The site on this toxin from an unclassified Sphingobium poses a mixed chemical problem: a binder has to cover hydrophobic side chains on a strand and neighbouring helices while accommodating the acids and arginines among them. The binder here was a nanobody, numbered sequentially along its chain, as was the target. All structures and binding effects described here were computed, not measured.

Target: MRQIVLRPQAQDDIDKIWDYSAEQWDMDQADAYVGDIRAAIRFIATSPFIGTDCAHLARGLRKLNSGSHAIFYLHGNERIDIVRILHQRADHLNYLE

Starting nanobody: EVQLQASGGGLVQAGGSLRLSCAASGRTLRSAIVAWFRQAPGKEREFVTAIFVFLEETSYTDSVKGRFTISRDNAKNTVYLEMNSLKPEDTAVYYCATVRYKVDLDIRRPEDYDYWGQGTQVTVSS

Each step swapped nanobody residues in the template, the best design up to that point.

## Step 1: F54→M

F54, in CDR2, lay against target L6, I14, V34, R38 and I41, with a backbone hydrogen bond to R38. The F54→M variant was predicted to bind far less strongly than the template. No reliable pose emerged; a flexible methionine probably could not fill this hydrophobic pocket as the ring did.

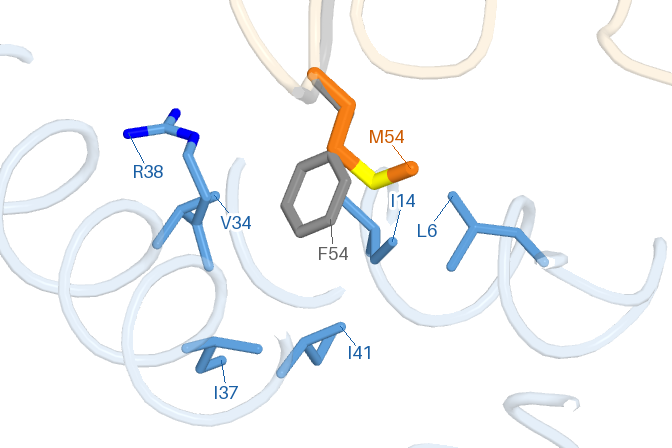
F54→M overlaid on the template pose near L6, I14 and I41, with the old side chain gray, the new orange and target residues blue. Throughout, dashed lines are the polar contacts of just the one model drawn; a bond that most other predictions lack is treated as absent in the text.

## Step 2: S31→P

S31, in CDR1, touched target Q11 and hydrogen-bonded to D15. Honestly, the mutant looked like a big step backward in the prediction. Its placement was uncertain, but proline cannot donate a hydrogen bond and may have distorted the loop.

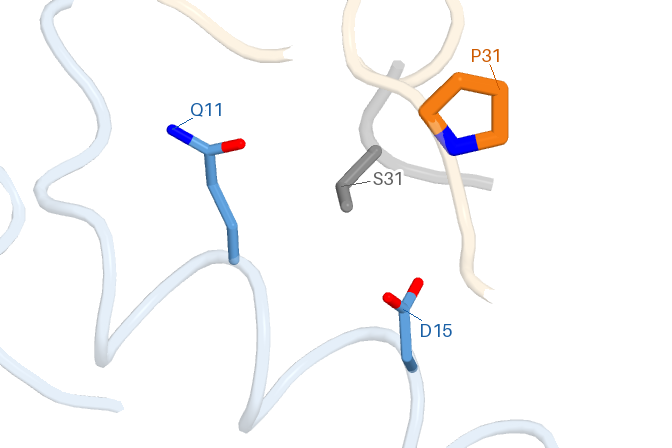
S31→P overlaid on the template pose beside target Q11 and D15.

## Step 3: R30→Y and L55→N

R30, in CDR1, rested on target W18 and formed a salt bridge with D19; L55, in CDR2, met I4 and hydrogen-bonded through its backbone to R42. This pair was a far weaker predicted binder, with no dependable pose. Losing either the charge or the hydrophobic contact could have been responsible.

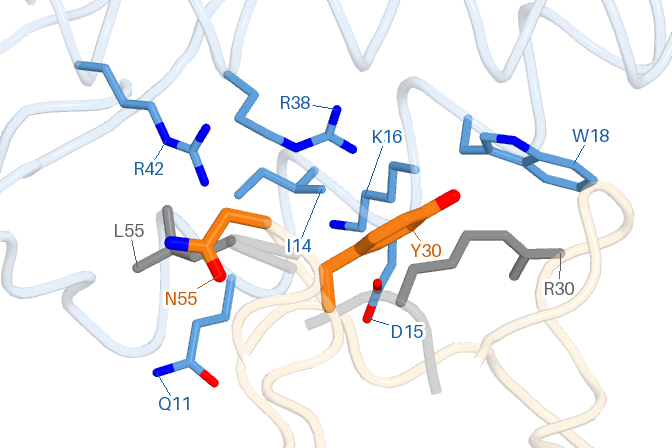
R30→Y and L55→N overlaid on the template pose near target D15, W18, R38 and R42.

## Step 4: T28→Y and S31→K

T28, in CDR1, only grazed target D15 and D19, while S31 engaged Q11 and D15. Computed binding fell far below the template's, and the complex could not be placed reliably. Either larger side chain may have crowded the helix.

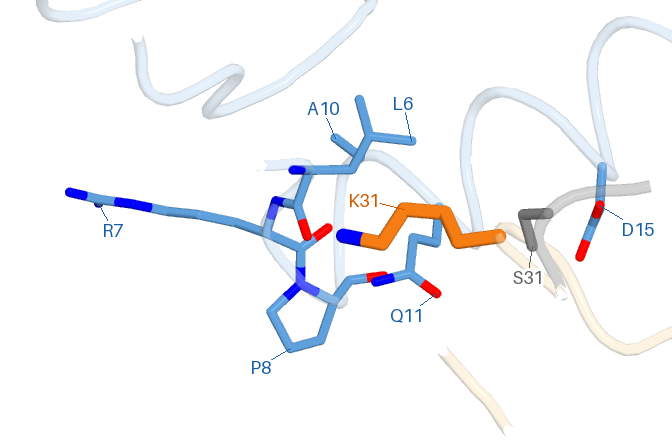
S31→K overlaid on the template pose near target P8, Q11 and D15.

## Step 5: R30→K and L55→Y

Again the old residues were R30, on target W18 and D19, and L55, on I4 and R42. The modelled mutant looked like a major setback and had no trustworthy pose. Lysine kept the charge, so I suspect its shorter reach or the tyrosine's bulk.

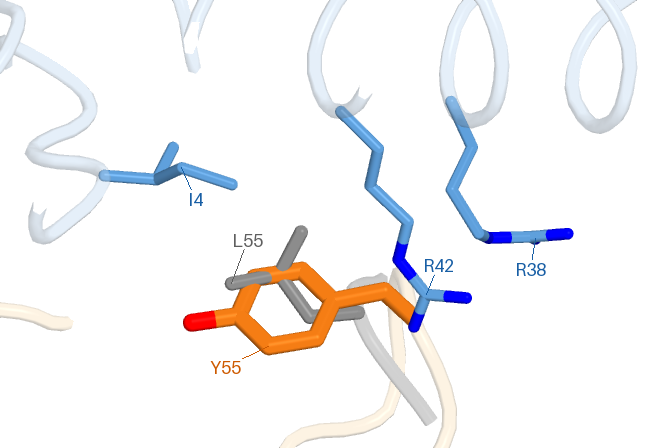
L55→Y overlaid on the template pose near target I4, R38 and R42.

## Step 6: V99→R and V103→T

In CDR3, V99 made no lasting target contact and V103 leaned on target V5. The variant was predicted to be about as effective a binder as the template and was not kept. R99 stayed clear of the target, and threonine, shaped much like valine, still reached V5, which may explain the tie.

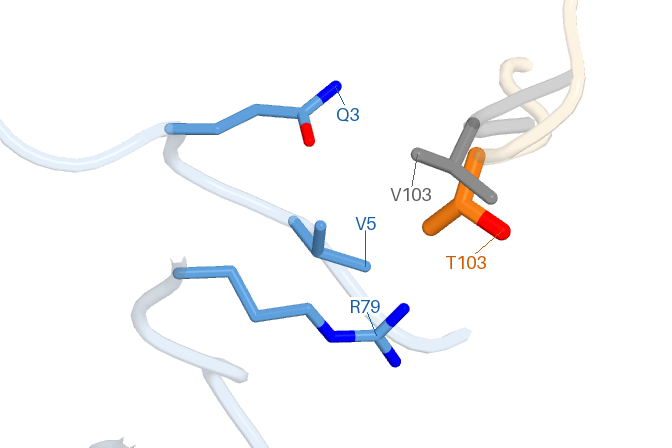
V103→T near target Q3, V5 and R79.

## Step 7: F54→D and Y101→T

F54 occupied the pocket; Y101, in CDR3, touched target V5 and hydrogen-bonded through its backbone to Q11. The variant was expected to bind far less strongly and gave no credible pose. Burying aspartate among hydrophobic residues should be costly, though losing the tyrosine may also have mattered.

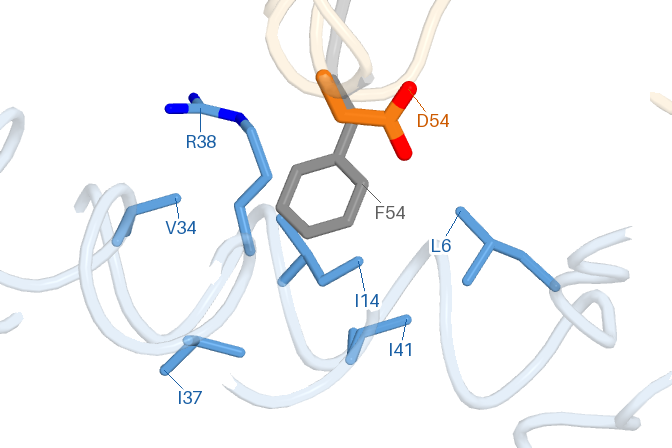
F54→D overlaid on the template pose among target L6, I14, V34 and I41.

## Step 8: K102→M

K102, in CDR3, had no consistent partner on the target. In the prediction this mutant looked like a large improvement, and it became the template. M102 settled against target L6 and made a backbone hydrogen bond to Q11, as nanobody F52 lost L6 and Y101 lost its bond to Q11. An uncharged chain of similar length probably suited the hydrophobic strand better than lysine.

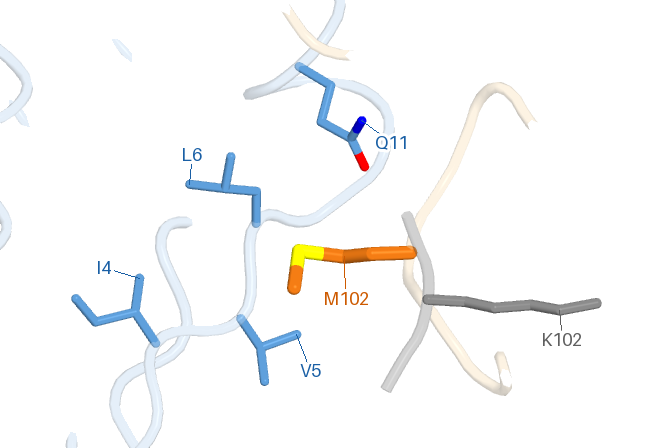
K102→M beside target I4, V5, L6 and Q11.

## Step 9: V99→R and I107→P

Neither CDR3 residue held a persistent target contact. The variant was a stronger predicted binder, and both swaps joined the template. The new residues also stayed off the target, but nanobody L105 now reached target Q3 and V5, and R30 moved from W18 to D15. Proline may have stiffened the loop favorably, although it was never tested apart from R99.

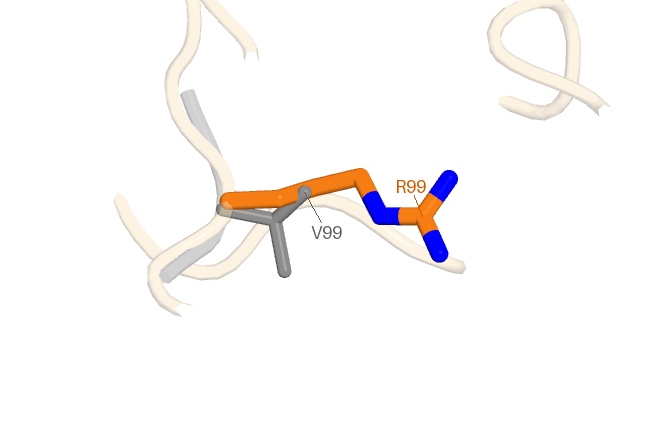
V99→R, with no target residue close enough to draw.

## Step 10: S31→N and V103→W

By now S31 had no stable target contact, and V103 merely brushed target V5. Predicted binding was far weaker than the template's. N31 touched target Q11 and I14 and hydrogen-bonded to D15, and W103 reached P8, but nanobody F54 lost I37 and M102 lost V5. The added bulk may have displaced better contacts.

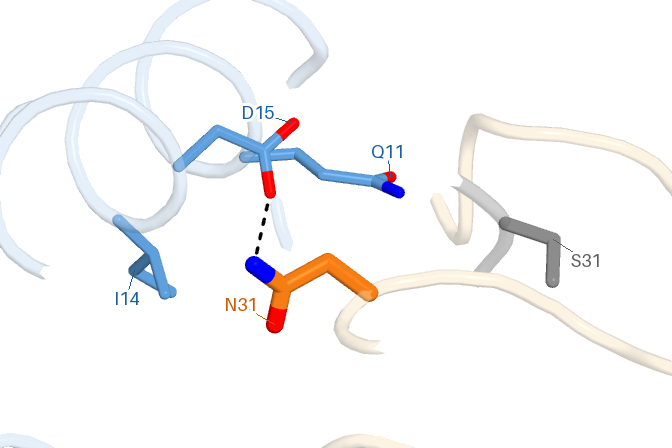
S31→N near target Q11, I14 and D15, with the old binder overlaid on the new pose.

## Step 11: I33→V and M102→K

I33, in CDR1, lacked a regular target contact; M102 covered target V5 and L6. The computed result looked like a long step backward. Neither new residue engaged the target, the pose shifted, and nanobody R30 lost its bridge to D19. Given step 8, the returning lysine was the likelier cause.

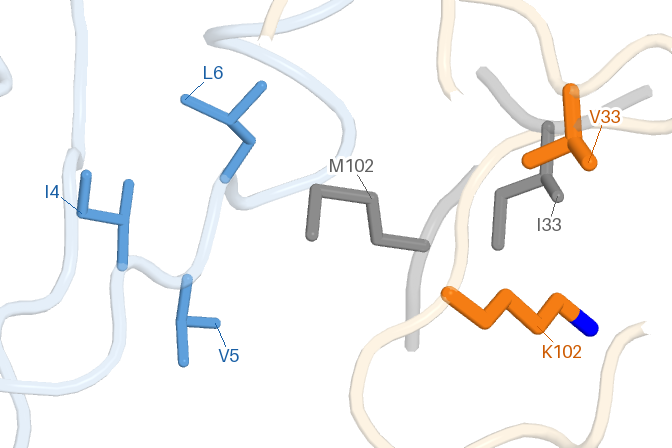
M102→K and I33→V, with target I4, V5 and L6.

## Step 12: F54→Y and R100→Q

F54's pocket now included target I37, and R100, in CDR3, formed salt bridges with D12 and D15. This was a much weaker predicted binder, without a settled pose. A buried hydroxyl, the lost charge or both could explain it.

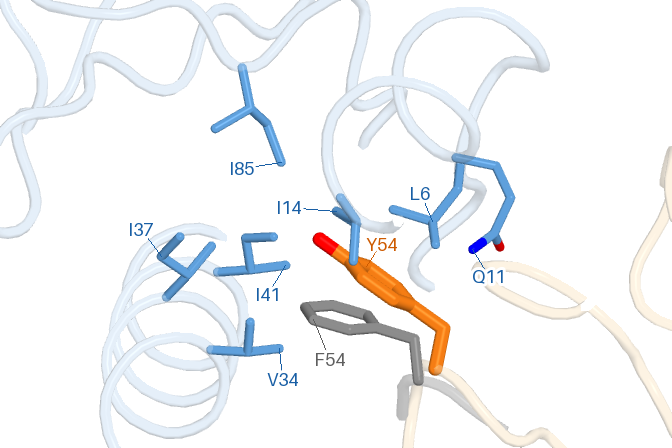
F54→Y overlaid on the template pose near target L6, I14, I37 and I41.

## Step 13: F54→V and Y101→S

F54 filled its pocket, while Y101 now lay along target P8, Q11 and D12, hydrogen-bonding to D12. The variant was predicted to bind far less strongly, and its position was unresolved. Both swaps removed rings, probably leaving gaps.

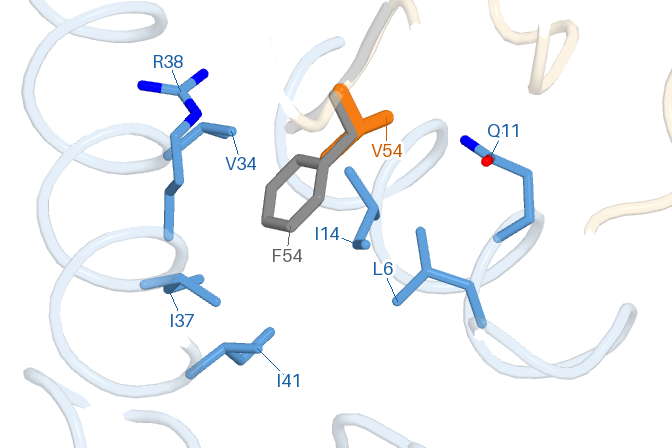
F54→V overlaid on the template pose among target L6, I14, V34 and I41.

## Step 14: Y101→I and M102→L

Y101 covered target P8, Q11 and D12, and M102 covered V5 and L6. Honestly, the modelled mutant looked much worse. I101 made only a backbone hydrogen bond to Q11, and L102 scarcely reached V5. Hydrophobicity alone seemed insufficient; branched side chains may fit poorly here.

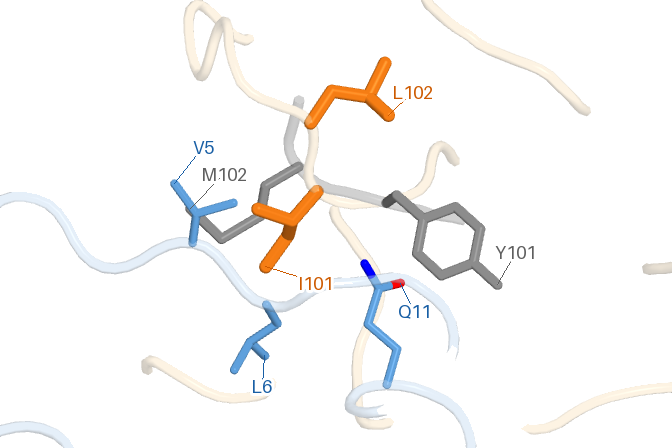
Y101→I and M102→L near target V5, L6 and Q11, with the old binder overlaid on the new pose.

## Step 15: L55→M

L55 touched target I4 and made its backbone bond to R42. The variant was a far weaker binder by prediction. M55 kept both and spread onto R38, I41 and R42, while nanobody Y101 loosened from D12 and M102 left V5. CDR3 may have paid for the local gain, though the contacts hardly explain so large a drop.

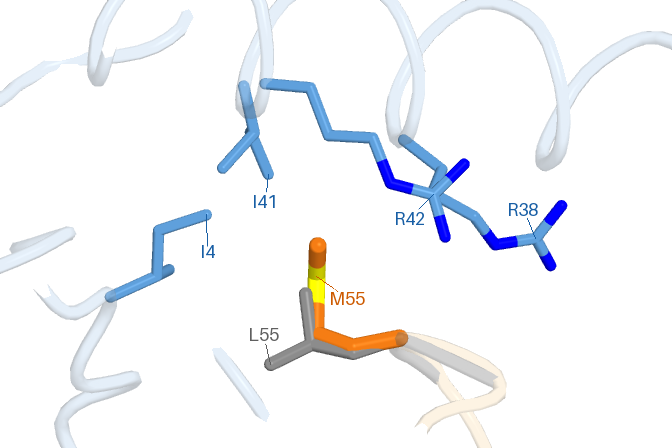
L55→M beside target I4, R38, I41 and R42.

## Step 16: E56→L and L105→D

E56, in CDR2, formed a salt bridge with target R38, and L105 lay on Q3 and V5. Binding was computed to be far weaker than the template's. L56 still touched R38, D105 hydrogen-bonded to Q3 without covering V5, and nanobody Y101 lost D12. Giving up an ion pair and a hydrophobic contact probably outweighed the new bond.

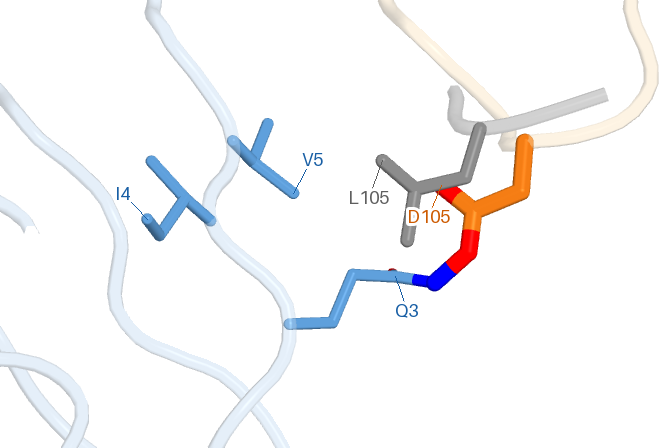
L105→D beside target Q3, I4 and V5.

## Step 17: L55→F and L105→I

The leucines sat against the target strand, L55 on I4 and L105 on Q3 and V5. The mutant looked like a large predicted loss. F55 added target L6, but I105 lost contact and the pose shifted, breaking the bridges from nanobody R30 to D19 and R100 to D15. Either change in shape could have unseated the binder.

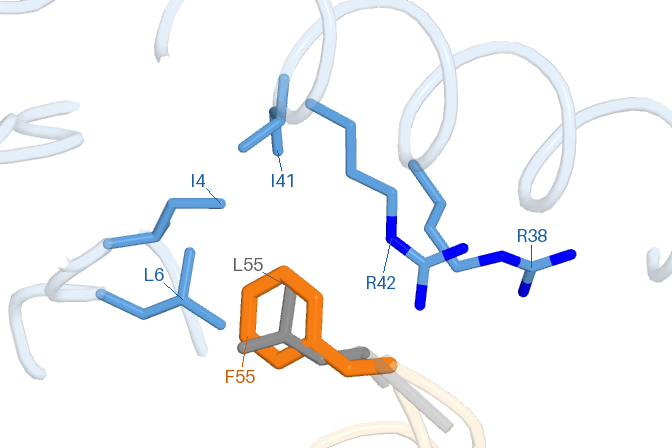
L55→F near target I4, L6, R38 and R42.

## The resulting design

The best design came from step 9 and carried V99→R, K102→M and I107→P. It had a confidently modelled interface and was predicted to bind far better than the start.

Final nanobody: EVQLQASGGGLVQAGGSLRLSCAASGRTLRSAIVAWFRQAPGKEREFVTAIFVFLEETSYTDSVKGRFTISRDNAKNTVYLEMNSLKPEDTAVYYCATRRYMVDLDPRRPEDYDYWGQGTQVTVSS

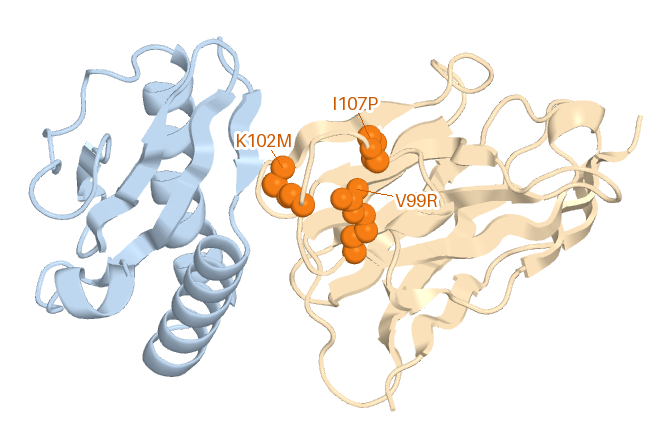
The final complex, target pale blue and nanobody pale orange, with changed side chains as orange spheres.

## What this target wants

The predictions favor phenylalanine at nanobody position 54, in the pocket of target L6, I14, V34, I37, R38 and I41. Along the target strand they favor methionine at 102 against V5 and L6, leucine at 55 against I4, and leucine at 105 against Q3 and V5. Around that core, nanobody R30 paired with target D19, R100 with D12 and D15, E56 with R38, and Y101 lay over P8, Q11 and D12. Support for those four and for L105 came only from paired swaps and modelled contacts. R99 and P107 together appeared to help indirectly.

The predictions argue against lysine at 102, proline or added bulk at 31, and the replacements tried at 54 and 55, even conservative ones. Extra local contacts were a poor guide when the rest of the interface slipped.